Client: My target is mitochondrial zinc maintenance protein 1 from Pucciniales, the rust fungi, though the sequence may cover only one domain.

The target sequence: MTRSGILRHQAVKVYKQLIRLSDHYPDPSYNLAGKTRECFRSTMSRLEGIQDGTLREEELAKSISKAIFIRKEVEALIFLSRYRELKRRYGDTRHSPN

The starting binder, an antibody Fv: VH: EVQLVESGGGLVQPGGSLRLSCAASEFTFSDSQMSWVRQAPGKGLEWVSVIYLFGFIAYADSVKGRFTISRDNSKNTLYLQMNSLRAEDTGVYYCARDDGENVGYWGQGTLVTVSS VL: DIQMTQSPSSLSASVGDRVTITCQASQDIDTDLNWYQQKPGKAPKLLIFDATILQTGVPSRFSASGSGTDFTFTISSLQPEDIATYYCHQDRSLPWTFGQGTRLEIK

Here is the predicted structure of the unmutated complex.
Amino acid sequence: MTRSGILRHQAVKVYKQLIRLSDHYPDPSYNLAGKTRECFRSTMSRLEGIQDGTLREEELAKSISKAIFIRKEVEALIFLSRYRELKRRYGDTRHSPN
Amino acid sequence: EVQLVESGGGLVQPGGSLRLSCAASEFTFSDSQMSWVRQAPGKGLEWVSVIYLFGFIAYADSVKGRFTISRDNSKNTLYLQMNSLRAEDTGVYYCARDDGENVGYWGQGTLVTVSS
Amino acid sequence: DIQMTQSPSSLSASVGDRVTITCQASQDIDTDLNWYQQKPGKAPKLLIFDATILQTGVPSRFSASGSGTDFTFTISSLQPEDIATYYCHQDRSLPWTFGQGTRLEIK
């Protein structure tokens, strides 16, 4: 698989991961799925405008890195939300946020 | 280029305390996940603590209850308060930053030596 | 906790050689695996993130593959400046963990 093919595969993978996580996002008024879809389309459109193939690949890799960062932040927030709910129902655990 | 500069290391006796600082330049500090990683002399890397963008904090079991990570966004500075230090806490302490665009940026480290 | 086991612990190779380092996770970490290079007296430098993606500015002689539990890091043609210790690092699940490192030397 070419480097460009690898990068496109990973971009789609992290996008799908974020869409799946959106069902568990603690703030129901925040449309994580919609924002993710918009960001993905916007990013791909911007990258299509870059004529230099090497630069385009670098920008795609940076975009993937940012998406992975966001995914991990969302995962931790979902974990914290579940921890706080469990603590409220069942008392203290060693997974306290501080 | 993003620069992270650690300070506050030194020689301390077991049971003592140190406060490490990590000063940041050229970025929006408040948009960054920040962490501490340490390395004992001649040994590998060990994650110590992380503070997430939304304020979630986690610690390695070996330091939980003794170390406290914090950040001051007005000063672009990350801190690690280390209490009840032990010999096994000896090592170089690196701060690391991740904001999705500047991944894998580490400072040069500050040495902590815990010795009688 | 997820244990990361690197192999080999050290290796010696000549300039121009193909070098391969492996890393095994004790649990499925998908592609949440990073490769770092650390030169003596310096902070670690990220080379590869998400199992396969080269960090900006990293030479194309570096590559990596894998998913799940088995990961491979390759230098296609070893250069003198590649003398370092290499670490794999999982960031799937807290506590984040590193392999024990692989010290690479030039013959």

Where does it sit?

Consultant: On a mostly helical surface. The light chain meets target K13, Q17, R71 and K72, along with the hydrophobic L7, I64 and I68. The heavy chain covers target S65, K66 and the stretch from E73 to F79. Numbering is sequential along each chain, and I call binder residues heavy or light. None of these binders has been made or assayed, so the structures and binding effects are all predictions.

Client: Is predicted binding better after light T31R + D91E?

Consultant: No, it's worse, so the starting design stays as our baseline, the best so far. There, light T31 hydrogen-bonds to target K13, and light D91 forms a salt bridge with target K72. The swaps put a positive charge near K13 and lengthen the acid facing K72. Either could hurt, but this design has no reliable placement from which to judge.

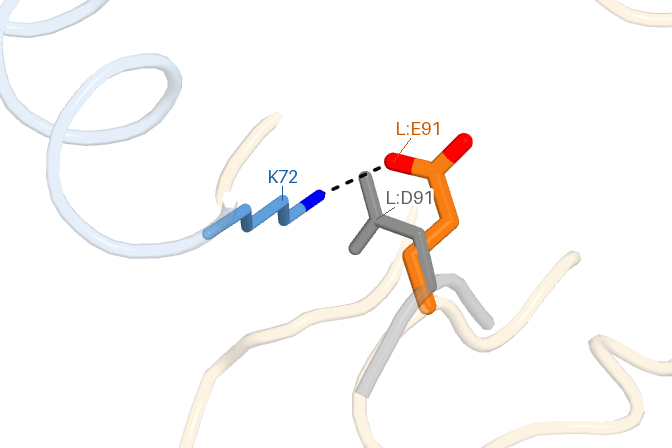
Light D91E beside target K72, with the old side chain gray, the new one orange and the target blue. In every panel, a dashed line is a polar contact in that particular model; the text follows the consensus of the predictions, so the two can differ.

Client: Does heavy Y59L + light T52V leave the predicted affinity as it is?

Consultant: No, predicted affinity actually rises a great deal, and both swaps enter the baseline. In CDR-L2, light T52 only grazes target I6 and Q10, whereas valine, with a methyl in place of the hydroxyl, nestles against them. Light D50 also gains a hydrogen bond to Q10. Heavy 59 just brushes target N98 either way, so valine looks the likelier cause, although the pairing leaves that unproven.

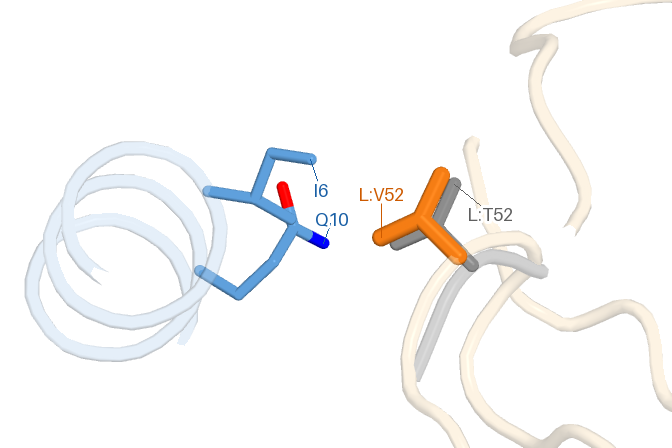
Light T52V beside target I6 and Q10.

Client: Give a verdict on light T56Q: tighter, looser or the same?

Consultant: About the same, by prediction, so the swap is dropped. Both polar side chains only skim target K62 and E58, which may be why the extra length matters little. Heavy F56 loses its contact with target P97 at no evident cost.

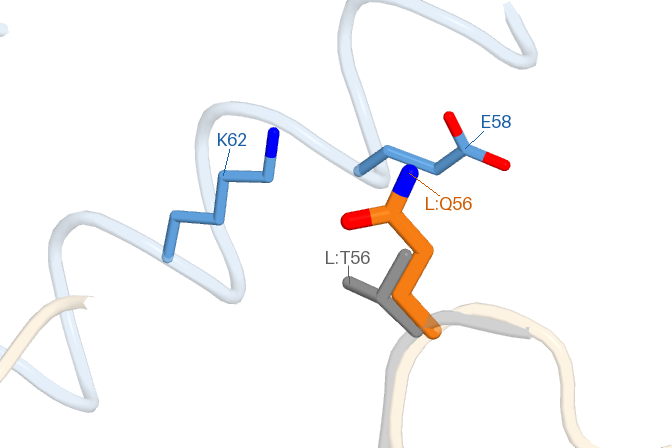
Light T56Q near target E58 and K62.

Client: Is binding better after light T31R alone?

Consultant: No, it's predicted to be far worse. This CDR-L1 threonine lies against target K13 and hydrogen-bonds to it, while the arginine design finds no convincing position. I infer that a long, positive side chain suits a spot beside lysine poorly. The baseline keeps threonine.

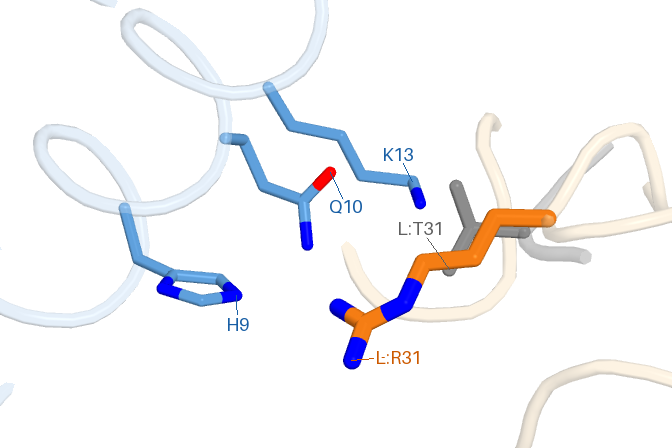
Light T31R with target H9, Q10 and K13.

Client: Does light D91Y leave affinity unchanged?

Consultant: No, predicted affinity increases, and this becomes the baseline. The CDR-L3 aspartate has a salt bridge with target K72; tyrosine instead lies against target I68 and K72. Light D32 loses its bridge to K72 too. A lysine has a long hydrocarbon stem, and covering that and the isoleucine with a ring seems worth more here than pairing charges.

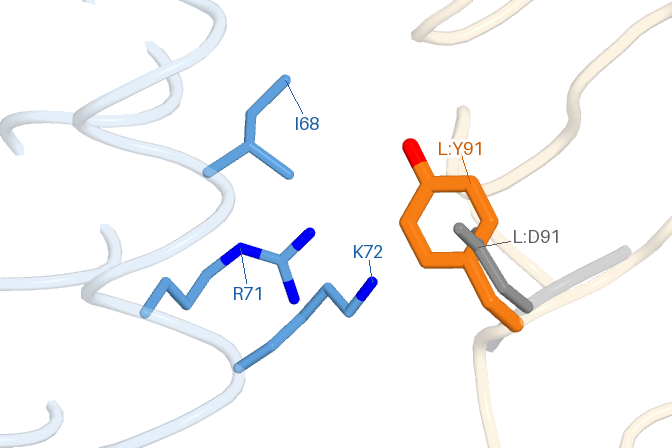
Light D91Y among target I68, R71 and K72.

Client: What is the verdict on light T31D + V52I?

Consultant: Much looser in the prediction, so neither is kept. In the baseline, light T31 hydrogen-bonds to target K13 and light V52 fits against target I6 and Q10. The new design has no dependable binding mode. An acid near lysine sounds attractive, and isoleucine adds only a carbon, but I can't tell which swap does the damage.

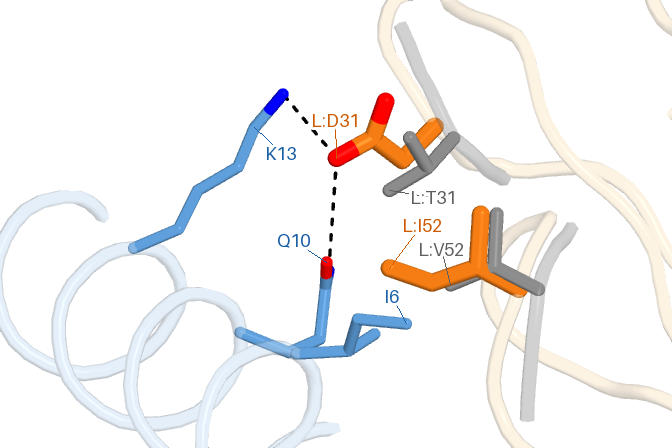
Light T31D + V52I with target I6, Q10 and K13.

Client: Is binding better after heavy D31S, or not?

Consultant: Better, yes, as modelled, and serine joins the baseline. This CDR-H1 position makes only glancing contact with target F69 before and after, so the contacts don't explain the gain. Shedding a negative charge on the side that faces target E73 might help, but that is conjecture.

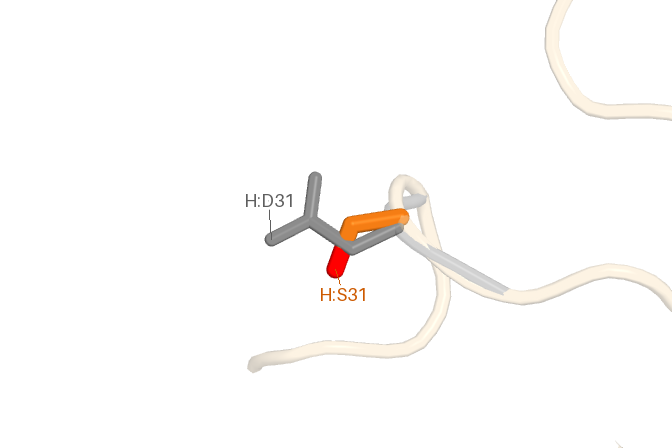
Heavy D31S, with no target residue near enough to be drawn.

Client: Does light D32F + T56Q leave affinity intact?

Consultant: No, predicted affinity drops, and the baseline stands. There, light D32 forms a salt bridge with target R71, and light T56 now hydrogen-bonds to target E58. With the swaps the binder sits differently: phenylalanine meets target K16, I19 and R20, and glutamine has no lasting partner. T56Q alone is neutral on an earlier baseline, so I suspect D32F.

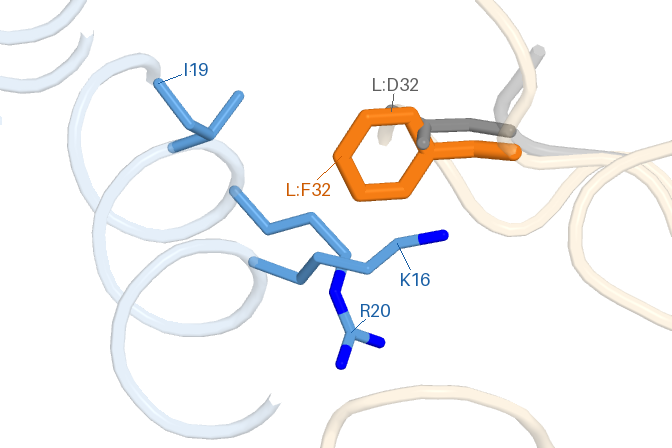
Light D32F with target K16, I19 and R20, the old binder overlaid on the new pose.

Client: Heavy Y52I: tighter, looser or the same?

Consultant: Looser, the prediction says, so tyrosine stays. Its ring, in CDR-H2, rests on target E73 and A76, while isoleucine scarcely reaches A76. Heavy L53 also loses its backbone hydrogen bond to E73, heavy F56 its contact with A76, and light T31 a hydrogen bond to target Q10. The ring may help seat its neighbours.

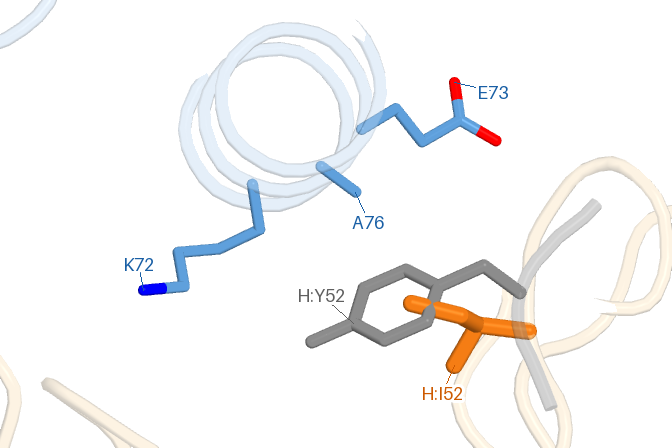
Heavy Y52I beside target K72, E73 and A76.

Client: Is binding better after heavy Y52W?

Consultant: Not better; it's predicted to be about unchanged, and the baseline keeps tyrosine. Tryptophan holds on to target A76 and leans on target K72 in place of E73. Set beside isoleucine, that suggests a broad aromatic face matters more than the exact ring.

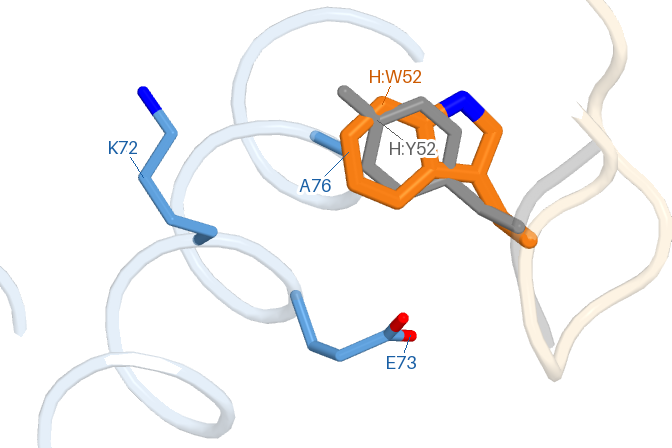
Heavy Y52W beside target K72, E73 and A76.

Client: Does the reversal, light Y91D, leave affinity intact?

Consultant: No, computed affinity drops, so tyrosine remains. Light D91 and D32 regain their salt bridges to target K72, but the ring's cover of target I68 and K72 goes. So do the hydrogen bonds from light T31 to target Q10 and from the light R92 backbone to K72, and the contact of light F49 with target A61. Again, packing appears to outweigh charge pairing here.

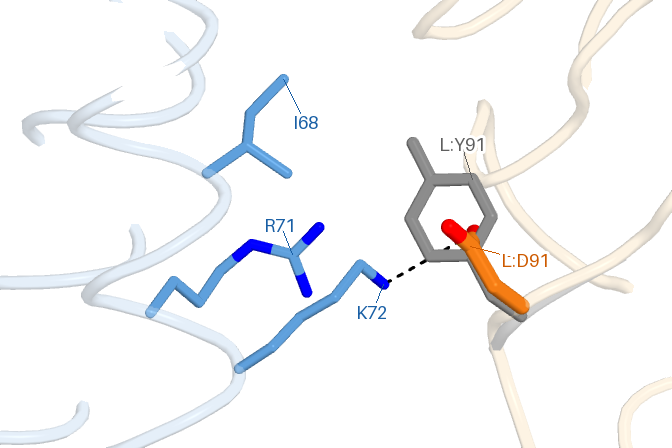
Light Y91D among target I68, R71 and K72.

Client: Your verdict on light D50H?

Consultant: Looser, as predicted binding goes, and it isn't kept. Like aspartate, histidine hydrogen-bonds to target Q10 and touches target I68, and it also presses against Q10. Light R92 gains a salt bridge with target E75, while light T31 loses its bond to Q10. The ring's bulk or the missing charge may be responsible; the contacts don't settle it.

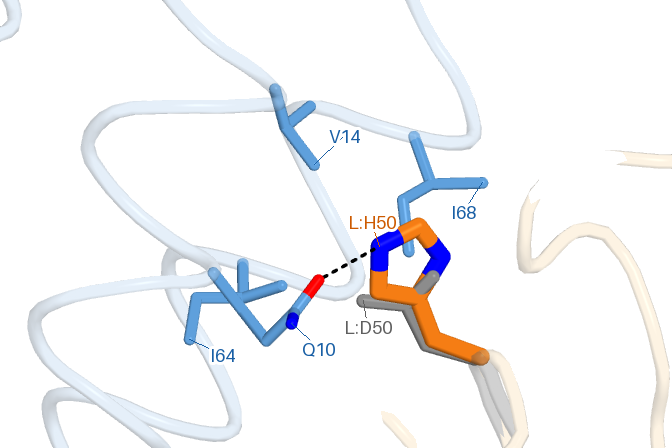
Light D50H with target Q10, V14, I64 and I68.

Client: Is binding better after heavy L53S + light I53Y?

Consultant: No, it's expected to be far worse, and both are discarded. Heavy L53 lies against target F69 and E73, and light I53 tucks among target L7, Q10 and I64. No trustworthy complex emerges after the swaps. Serine removes hydrophobic surface and tyrosine may crowd a snug site, but their effects can't be separated.

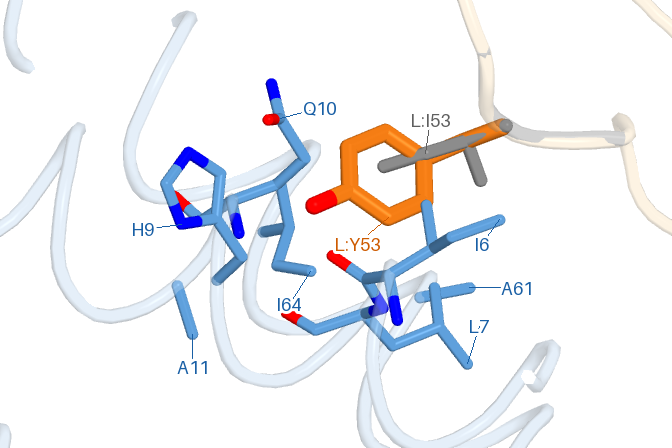
Light I53Y overlaid on the earlier design's pose, with target residues including L7, Q10 and I64.

Client: Does affinity hold after light D30Y + D50Q?

Consultant: No, predicted affinity falls sharply, so both aspartates stay. Light D30 has a salt bridge with target K13 and a hydrogen bond to target Q17; tyrosine merely brushes Q17. Glutamine at light 50 still contacts target Q10 and I68. Light T31 loses its bond to K13, and light F49 leaves target A61 and S65. New salt bridges, heavy D98 to target K72 and light R92 to target E75, don't compensate. Losing hold of K13 is a plausible cause, though neither swap is isolated.

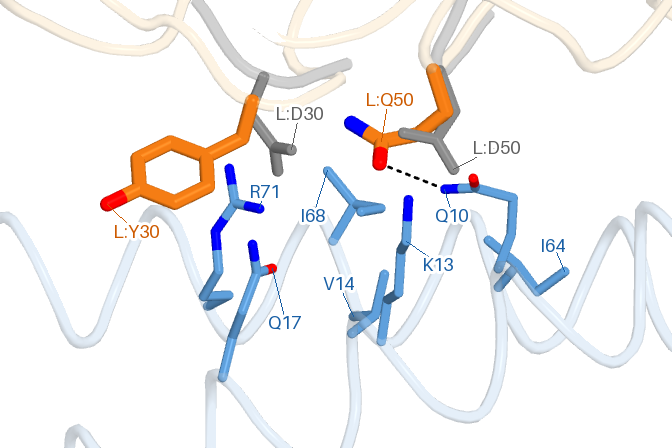
Light D30Y + D50Q with target residues including Q10, K13, Q17 and I68.

Client: Tighter, looser or the same with heavy L53F?

Consultant: Looser in the model, so leucine stays. Phenylalanine keeps the backbone hydrogen bond and side-chain contact with target E73 but loses target F69. The backbones of light Y91 and R92 stop bonding to target K72, although heavy D98 gains a bridge to it and heavy F54 reaches E73. Leucine's shape probably fits better beside F69.

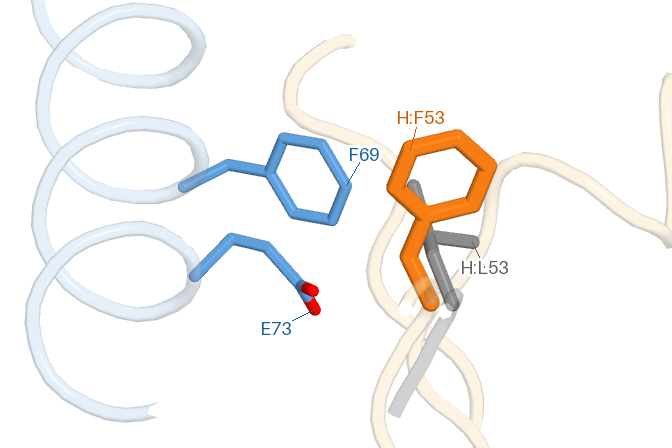
Heavy L53F beside target F69 and E73.

Client: Is binding better after light L54V?

Consultant: Not better; the prediction is about the same, and the baseline is retained. Leucine hardly meets target R3, whereas the valine design makes a backbone hydrogen bond to it and settles light T56 against target E58. Added contacts need not improve a design.

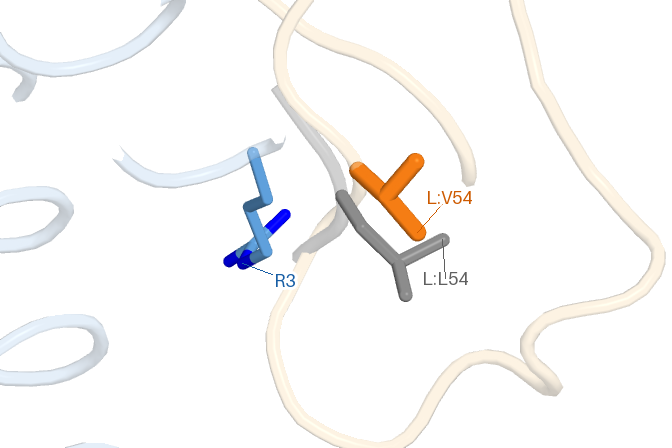
Light L54V near target R3.

Client: Does heavy L53Y + light D32I leave affinity intact?

Consultant: No, modelled affinity drops steeply, and neither is adopted. The binder shifts: heavy 53 leaves target F69 and E73 for E75, and light 32 trades its salt bridge with target R71 for contact with K16, I19 and R20. Both designs with a hydrophobic light 32 move, which suggests the aspartate helps set the orientation, though each carries another swap.

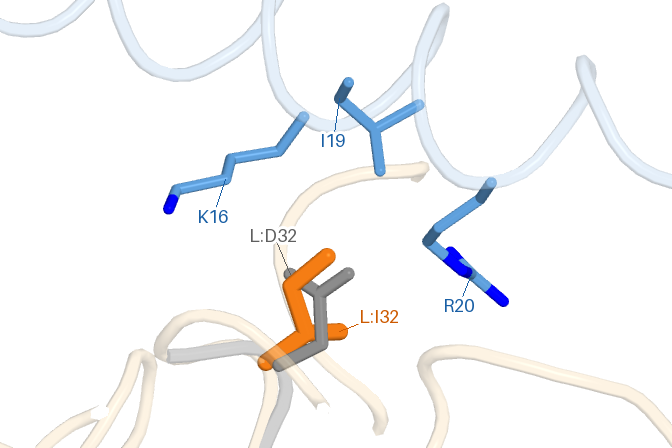
Light D32I with target K16, I19 and R20, the old binder overlaid on the new pose.

Client: Give a verdict on heavy Y52F + F54M.

Consultant: About the same predicted binding, so the baseline holds. Phenylalanine at heavy 52 covers target E73 and A76 as tyrosine does, suggesting the hydroxyl is dispensable. Methionine at heavy 54 takes over the hydrophobic contact with target L77, and light D30 adds some packing against target K13.

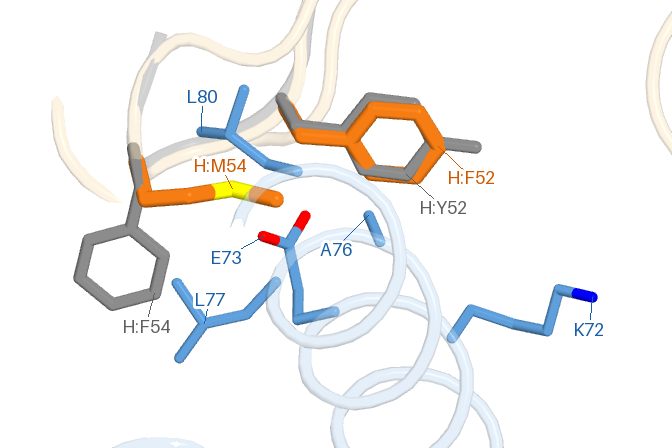
Heavy Y52F + F54M with target K72, E73, A76, L77 and L80.

Client: Which design is best overall?

Consultant: The one carrying heavy D31S + Y59L and light T52V + D91Y. It is predicted to bind far better than the start, with a confidently modelled interface.

Its sequence: VH: EVQLVESGGGLVQPGGSLRLSCAASEFTFSSSQMSWVRQAPGKGLEWVSVIYLFGFIALADSVKGRFTISRDNSKNTLYLQMNSLRAEDTGVYYCARDDGENVGYWGQGTLVTVSS VL: DIQMTQSPSSLSASVGDRVTITCQASQDIDTDLNWYQQKPGKAPKLLIFDAVILQTGVPSRFSASGSGTDFTFTISSLQPEDIATYYCHQYRSLPWTFGQGTRLEIK

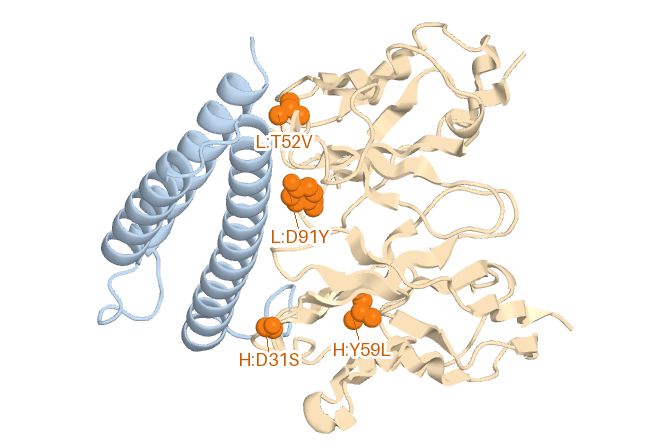
The whole final complex, with the target pale blue, the binder pale orange and side chains that differ from the start as orange spheres.

Client: So what does this target want from a binder?

Consultant: The predictions favor well-fitted hydrophobic contact along its helices. In the light chain, that means tyrosine at 91 over target I68 and K72, and probably valine at 52 and isoleucine at 53 against target I6, L7 and I64. In the heavy chain, it means an aromatic ring at 52 on target A76, leucine at 53 beside target F69, and a hydrophobic side chain at 54 on target L77. Serine is preferred to aspartate at heavy 31, for unclear reasons.

They also favor keeping the light chain's polar contacts: D30 and T31 at target K13, D32 at target R71, and D50 at target Q10, though the evidence for D30 and D32 comes only from paired swaps. They argue against arginine at light 31, histidine at light 50, isoleucine at heavy 52, aromatics at heavy 53, and probably hydrophobic replacements for the CDR-L1 acids.